The binder covers a surface of a PEP-CTERM/exosortase system-associated acyltransferase from an Omnitrophica bacterium, where a largely hydrophobic helical patch adjoins loops rich in arginine. It is a minibinder of 68 residues. Structures and outcomes alike are computed, so a prediction, not an assay, decides every comparison.

Target sequence: MKLDGEEILFQRVALSDTKLMQNIYRLRLQVYGHECGFINPADYPDGMERDDYEDQAVHFAITSQNGDMIGAMRLILPGKRPLPIEEHCPDVNLASALGPDSCCAEISRLVISKRIRRRRNDGLYYEPQVQDQQGVDAEGKAFRRRSRPMAFGLYREMYLESKRLGITHWCSLMEKSLWMLLRVHGFFFEPVGEEVDLFGPVRPYVSNIAAVEKEVADRFPQFYQWFTSDVSQEETLNQPFPF

Starting binder sequence: EDHFELYFDSKEDLLEEAKRIHEANKNSDDYFGISFYEDEDGDWVLVVWESDDEEEAEASYEEVVERL

Computed backbone of the complex, before any changes:
Amino acid sequence: MKLDGEEILFQRVALSDTKLMQNIYRLRLQVYGHECGFINPADYPDGMERDDYEDQAVHFAITSQNGDMIGAMRLILPGKRPLPIEEHCPDVNLASALGPDSCCAEISRLVISKRIRRRRNDGLYYEPQVQDQQGVDAEGKAFRRRSRPMAFGLYREMYLESKRLGITHWCSLMEKSLWMLLRVHGFFFEPVGEEVDLFGPVRPYVSNIAAVEKEVADRFPQFYQWFTSDVSQEETLNQPFPF
Amino acid sequence: EDHFELYFDSKEDLLEEAKRIHEANKNSDDYFGISFYEDEDGDWVLVVWESDDEEEAEASYEEVVERL
């Protein structure tokens, strides 16, 4: 996939990849601190936002061909620390909400570079401008082919890893606009608690991955084929998001 | 806060996405209205917002299709 004439890569990032992980942490501080004002950059003297969950999570990133950090997201796995949603939302009890065969992981830290978000009001999502020589018709007239929000590329990497790990459910503290974007595209998250203030106003949600698979297959069959395909990551990165 | 926005280079691209969203959600228990505007940078902006009822959501879609 290209962005402003550059190839971009969606990938899982190993915690041991120190350079990429530091760029993820820097992007988080840029977005949450400088752009959104959810945290004070002065409290992060090394210029990085990170916490004790980093070693209990799988990390995903969007990078350019020259290594620029474009976007990131993490998936916190069940493990020795309780998921943050249970610590921040006292009325949430995932064991009660989910069956005994469930395995729930928590999505957090979805950030997209302002370089991709063209305007202050884009929120966390932005459809990149497709740039290129395929963008000129037979009469020499320029045209542009739109891509879907880049967040869905991160959700795809997360989904594929979730299937590999046997994760059955996602939970997330998310703002209403993200919930709407996901729900409109068949990614059904159901509320499980009251709104709290954590990086702005958010609500705890849970999603059954099998139910999402069904809803997305029914509503967006071409996107479903891409989203769930077993094609190579290189082929996946070169495909548009076919909503 | 009860909406999201998608950005497009052309009104034709916006209309295509509006139709796709409408078709995909026509049988949903959730109702979503749509509207649009051209911003100061010349981008076409699709606004998707939470609606109280099906008639409002449908009317908003019909207006987008008629205007574009």
């Amino acid at each position: 996939m290209k962005l402003d004439g550059e190839e971009i890569l969606f990938q899982r990032v190993a915690l041991s990849d120190t350079k990429l992980m530091q760029n993820i942490y820097r992007l988080r501080l840029q977005v949450y601190g400088h752009e959104c004002g959810f945290i004070n950059p002065a409290d992060y003297p090394d210029g990085m936002e990170r916490d004790d969950y980093e070693d209990q999570a799988v990390h995903f990133a969007i990078t350019s061909q020259n290594g620029d950090m474009i976007g990131a997201m993490r998936l916190i796995l069940p493990g020795k620390r309780p998921l943050p949603i249970e610590e921040h939302c006292p009325d949430v009890n995932l064991a009660s909400a989910l069956g005994p065969d469930s395995c729930c992981a928590e999505i957090s830290r979805l950030v997209i570079s302002k370089r991709i978000r063209r305007r202050r009001n884009d929120g966390l999502y932005y459809e990149p401008q497709v740039q290129d020589q395929q963008g000129v018709d037979a009469e020499g007239k320029a045209f542009r082919r739109r891509s879907r929000p880049m967040a869905f590329g991160l959700y795809r990497e997360m989904y594929l890893e979730s299937k590999r790990l046997g994760i059955t459910h996602w939970c997330s503290l998310m703002e209403k606009s993200l919930w709407m974007l996901l729900r409109v595209h068949g990614f059904f998250f159901e509320p499980v608690g009251e709104e709290v203030d954590l990086f702005g106003p958010v609500r705890p949600y849970v999603s059954n991955i099998a139910a999402v698979e069904k809803e997305v297959a029914d509503r967006f069959p071409q996107f479903y084929q891409w989203f769930t395909s077993d094609v190579s990551q290189e082929e996946t990165l070169n495909q548009p998001f076919p909503f | 806060e009860d909406h999201f926005e998608l950005y497009f280079d052309s009104k034709e691209d916006l209309l295509e996405e509006a139709k796709r969203i409408h078709e995909a959600n026509k049988n949903s228990d959730d109702y979503f209205g749509i509207s649009f505007y051209e911003d100061e940078d010349g981008d076409w902006v699709l606004v998707v917002w939470e609606s109280d009822d099906e008639e409002e959501a449908e009317a908003s879609y019909e207006e987008v299709v008629e205007r574009l």

Each round makes one or more swaps in the parent sequence, the best design at that point. Residues numbered up to 68 below belong to the binder, and those numbered above 100 belong to the target.

## Round 1: E17M

E17M is predicted to make the design a far looser binder than the parent sequence. Binder E17, in helix 1, only grazes target R146 and H185, whereas the methionine rests against F220. The binder shifts, and its N25 loses hydrogen bonds to R219 and the V184 backbone. The new hydrophobic contact may come at the expense of the helix's existing fit. The swap is dropped.

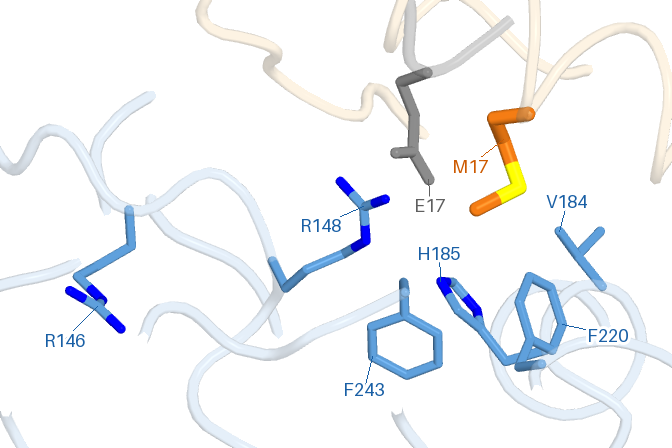
E17M near target R146, H185 and F220, with the old side chain in gray, the new one in orange and target residues in blue. Throughout, dashed lines are the polar contacts of just the one model drawn; the text follows the consensus of the predictions, so the two can differ.

## Round 2: E17M+W49T

E17M+W49T may render the binder less potent in predicted binding than the parent sequence. In a shifted pose, M17 now meets target Y126, while T49 in strand 3 gives up the tryptophan's faint contact with M180. The setback is smaller than with E17M alone, suggesting that W49T softens it, but the pair is not kept.

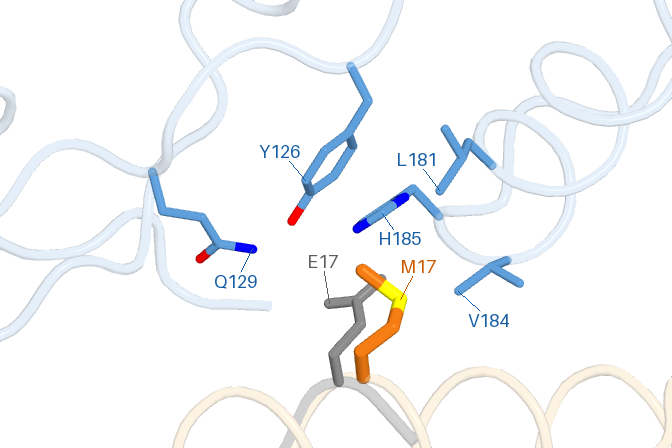
E17M with target Y126, V184 and H185, the old binder overlaid on the new pose.

## Round 3: E50P

The computed interface for E50P is likely far worse than that of the parent sequence. Binder E50, in strand 3, forms a salt bridge with target K176 and lies against M180. Proline keeps only the M180 contact, and the bridge from binder D39 to R119 also disappears. Both the missing charge and proline's poor fit in a strand may contribute.

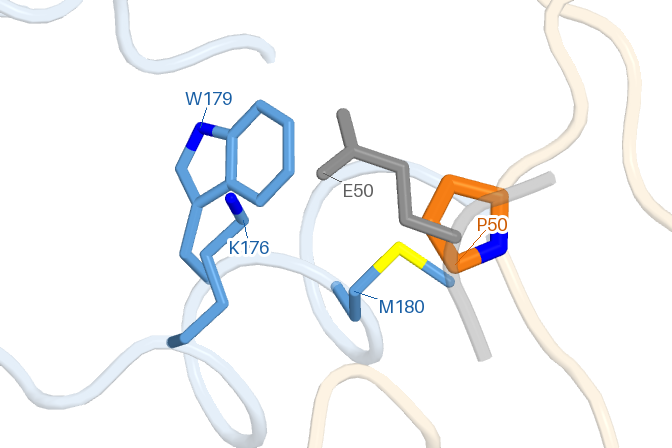
E50P with target K176, W179 and M180.

## Round 4: N25P+D39S

With N25P+D39S, the binder is expected to hold the target far less avidly. In helix 1, proline removes the hydrogen bonds from N25 to target R219 and the V184 backbone. In strand 2, serine removes the salt bridge from D39 to R119, and binder D43 loses its own bridge to that arginine as the pose moves. Helix distortion and lost charge pairing are both plausible causes, and this round cannot separate them.

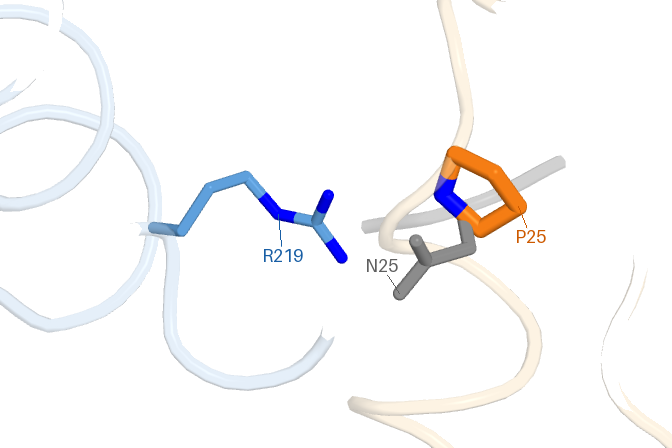
N25P beside target R219, with the old binder superposed on the new pose.

## Round 5: L6A+F8N

L6A+F8N likely makes the modelled binder much looser than the parent sequence. Both positions lie in strand 1. L6 only brushes target P149 and L181, and alanine has no stable partner; F8 has none either, and asparagine just reaches R146. These small contact changes do not explain the result, although removing large hydrophobic side chains could weaken the binder's own fold.

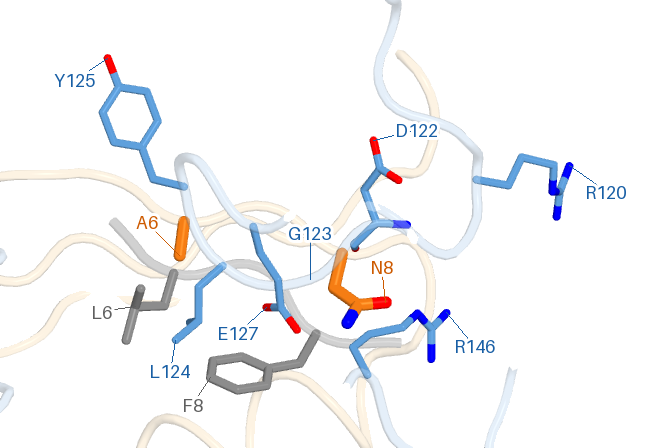
L6A+F8N with target R120, D122, Y125 and R146.

## Round 6: A24L

A24L is predicted to render the binder more potent at binding the target. In helix 1, A24 sits against target R219 and F220, whereas leucine reaches V184 and F188. The larger side chain probably fills this hydrophobic patch better.

The pose adjusts as well. Binder Y7 gains a hydrogen bond between its backbone and that of target S147, L6 meets H185, and D2 meets K176. N25 loses its hydrogen bonds to V184 and R219, so these appear dispensable in the new arrangement. The A24L design becomes the parent sequence.

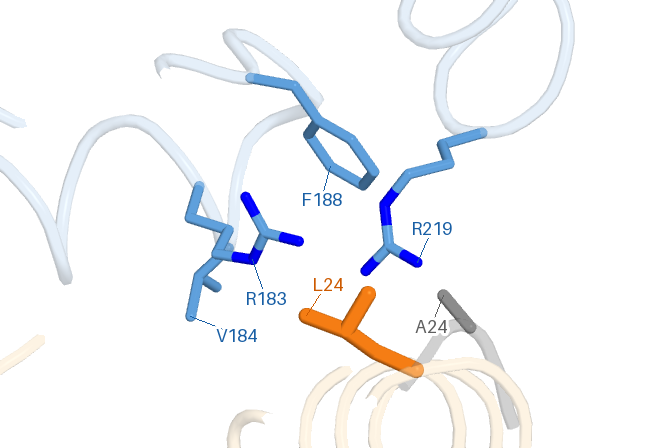
A24L among target V184, F188 and R219, with the old binder overlaid on the new pose.

## Round 7: E17F+V48F

The predicted interface for E17F+V48F is far poorer than that of the parent sequence. In the parent, binder E17 now forms a salt bridge with target R148, which phenylalanine trades for contact with V184 and H185. In strand 3, F48 presses on M180, which valine only skims. The binder moves, and its F4 loses L181 and V184. The added rings may displace useful packing, though neither is tested alone.

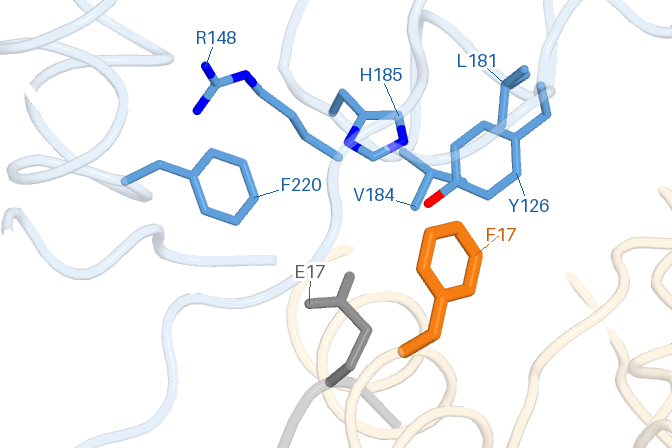
E17F with target R148, V184 and H185.

## Round 8: D39E

With D39E, the modelled binder may well bind the target about as before. Binder D39, in strand 2, pairs with target R119 and R145, while glutamate keeps the packing and salt bridge with R119 alone. Either acid seems adequate beside this arginine. The parent sequence keeps D39.

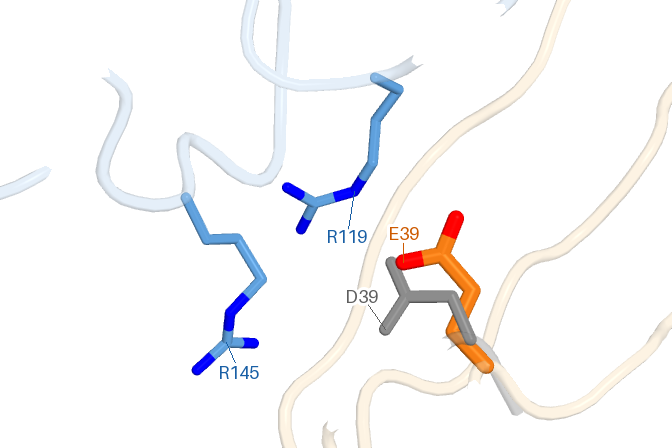
D39E with target R119 and R145.

## Round 9: D9E+W49T

D9E+W49T is predicted to make a tighter binder than the parent sequence. In a binder loop, E9 retains the aspartate's salt bridge with target R144 and also lies against that side chain, plausibly through its extra methylene. T49, like the tryptophan, has only marginal contact with M180. Elsewhere, binder E5 gains a bridge to R119 and D41 loses one to R145. The direct contact change is at position 9, but neither swap is isolated in this parent. Both are carried forward alongside A24L.

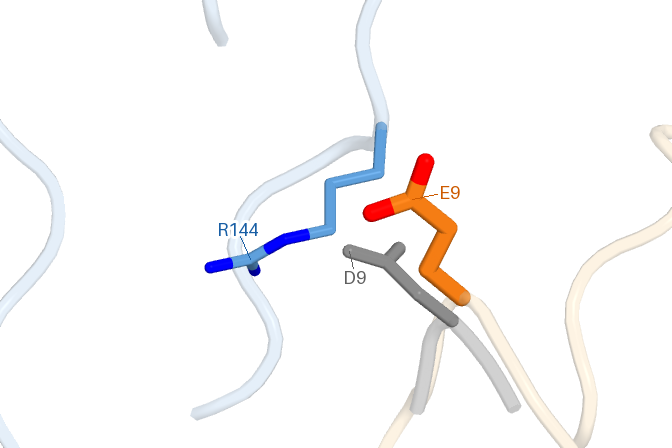
D9E beside target R144.

## Round 10: D41N+E50F

D41N+E50F may leave the binder far less potent in computed binding than the parent sequence. Loop position 41 merely exchanges a glancing contact with target R145 for one with R144. F50 rests on S177 and M180 but cannot form the salt bridge to K176, and binder L6 loses R148 and H185 as the pose shifts. The lost charge at position 50 is a likely cause, consistent with round 3, though D41N may contribute.

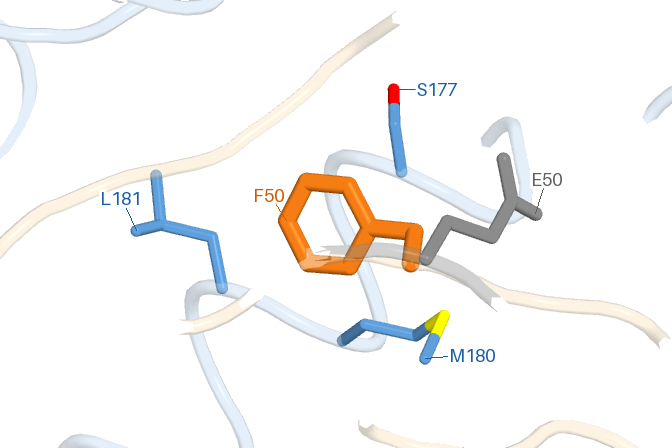
E50F with target S177, M180 and L181, the old binder superposed on the new pose.

## Round 11: E17M+R20S

The modelled interface for E17M+R20S is likely much worse than that of the parent sequence. Serine removes the positive charge that binder R20 holds near target R148, but also its contact with F220. Methionine removes the salt bridge from E17 to R148. Both new helix 1 residues settle on V184 in a different pose, suggesting that the original pair helps to orient the helix.

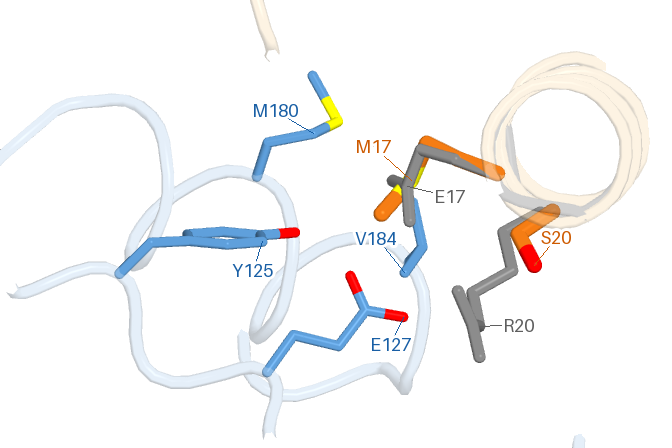
E17M+R20S with target M180 and V184, the old binder overlaid on the new pose.

## Round 12: E50P

With E50P, the binder is expected to bind less avidly than the current parent sequence. Proline touches target K176 and M180 but makes no salt bridge. Target R119 also loses its bridge to binder E5 and its hydrogen bond to Y7. The penalty is milder than in round 3, yet touching the lysine apparently does not replace pairing with its charge.

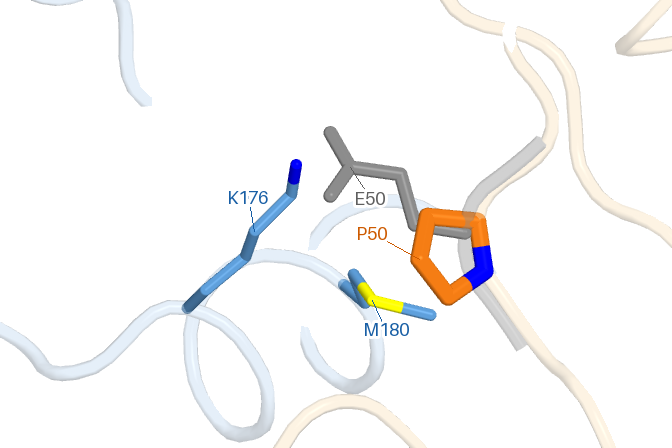
E50P beside target K176 and M180.

## Round 13: S10T+E50P

S10T+E50P likely gives a far looser binder than the parent sequence in the prediction. Neither serine nor threonine at loop position 10 has a lasting target contact. P50 lies against target K176 and S177 without the salt bridge, and in the shifted pose binder F4 loses V184 and E5 loses its bridge to R119. The drop exceeds that for E50P alone, which the contacts at position 10 do not explain.

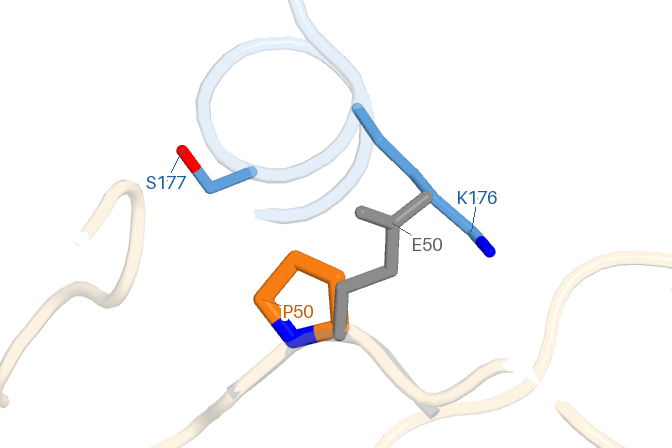
E50P with target K176 and S177, the old binder superposed on the new pose.

## Round 14: E5D

E5D is predicted to render the binder much less potent at binding the target. Binder E5, in strand 1, pairs with target R119 despite lying near the acidic D122. Aspartate loses that bridge and only grazes Y126. The pose shifts, and binder Y7 exchanges R145 and its backbone bond to S147 for contacts with D122, Y126 and Q129. Since the charge is unchanged, the reach of glutamate probably matters here.

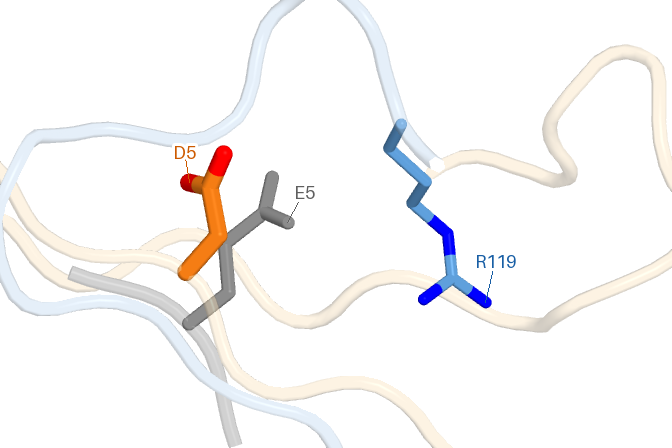
E5D beside target R119.

## Round 15: F8Y

The computed interface for F8Y falls far below that of the parent sequence. Binder F8 makes only slight contact with target R148, as tyrosine does with S147. The losses come at its strand 1 neighbors: E5 loses its bridge to R119, L6 leaves R148, and Y7 leaves R145. Phenylalanine may help to seat this strand in a way that even an added hydroxyl disturbs.

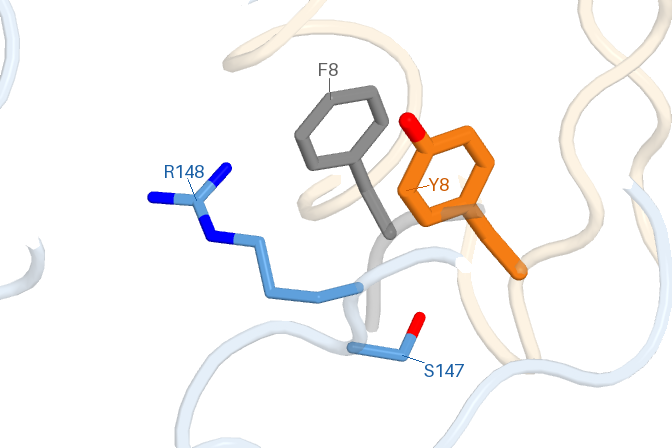
F8Y with target S147 and R148.

## Round 16: E5D+E50P

With E5D+E50P, the modelled binder may well bind far less avidly. D5 forms a hydrogen bond to the backbone of target G123 and remains near the like charge of D122, with no bridge to R119. P50 only rests against K176. The pose moves, and binder L6 loses R148 and H185. Each swap is unfavorable alone, and together they show no sign of compensating.

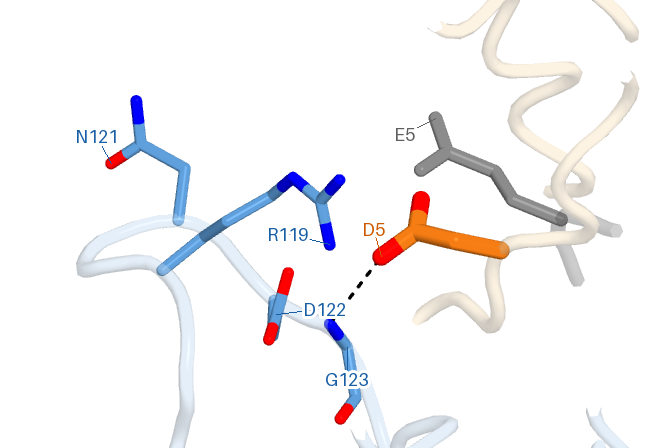
E5D with target R119, D122 and G123.

## Round 17: E5Q+F8A

E5Q+F8A is expected to make a much looser binder than the parent sequence. Glutamine has the length of glutamate without its charge, and it replaces the bridge to target R119 with a faint contact to N121. A8 has no stable target partner. Binder Y7 loses its hydrogen bonds to R119 and S147, and a bridge from D43 to R119 does not rescue the design. Either swap could unsettle strand 1.

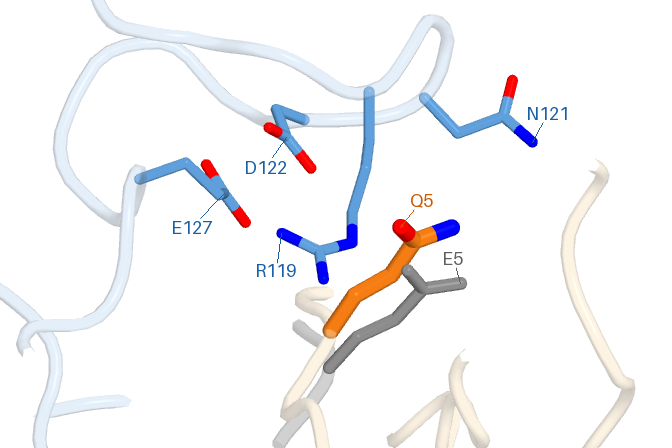
E5Q with target R119, N121 and D122.

## Round 18: H3Y

H3Y may leave the binder about as potent in predicted binding as the parent sequence. Binder H3, in strand 1, skims target Y126, S177 and M180, while tyrosine lies against Q129. The exchange appears to bring no net benefit, and H3 stays.

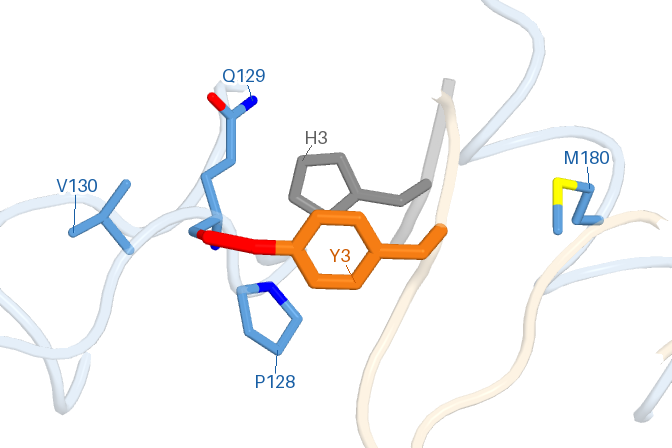
H3Y with target P128, Q129, V130 and M180.

## The resulting design

The best design is that of round 9, which carries D9E+A24L+W49T. It ranks above the starting design, and its interface is predicted with confidence.

Final binder sequence: EDHFELYFESKEDLLEEAKRIHELNKNSDDYFGISFYEDEDGDWVLVVTESDDEEEAEASYEEVVERL

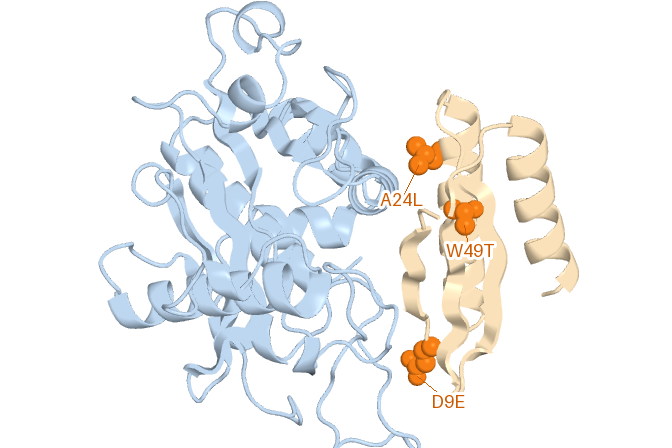
The whole final complex, with the target in pale blue, the binder in pale orange and side chains that differ from the start as orange spheres.

On the target's helical patch, the predictions favor hydrophobic side chains. Binder F4 and F32 cover target M180 and V184, I21 also meets V184, and L24 reaches V184, F188 and R219. Leucine in place of alanine at position 24 is the one improvement traced to a single swap; positions 4, 21 and 32 are supported by their contacts alone.

Around that patch, the predictions favor acids facing the target's basic residues: E5 with R119, E9 with R144, E17 with R148, E50 with K176, and the untested D30 with R183. Position 5 appears to need the full length of glutamate, whereas position 39 accepts either acid. E9 is favored in combination with T49. Strand 1 also runs along the target's loops, with L6 against R148 and Y7 bonded to R119 and the S147 backbone, and the nearby F8 is best retained despite its slight contact.

The predictions disfavor trading E17 or E50 for hydrophobic residues, placing proline at position 50 in strand 3, and shortening E5 or replacing F8. On this surface, extra packing appears most useful when it leaves the surrounding charge pairs and the seating of strand 1 intact.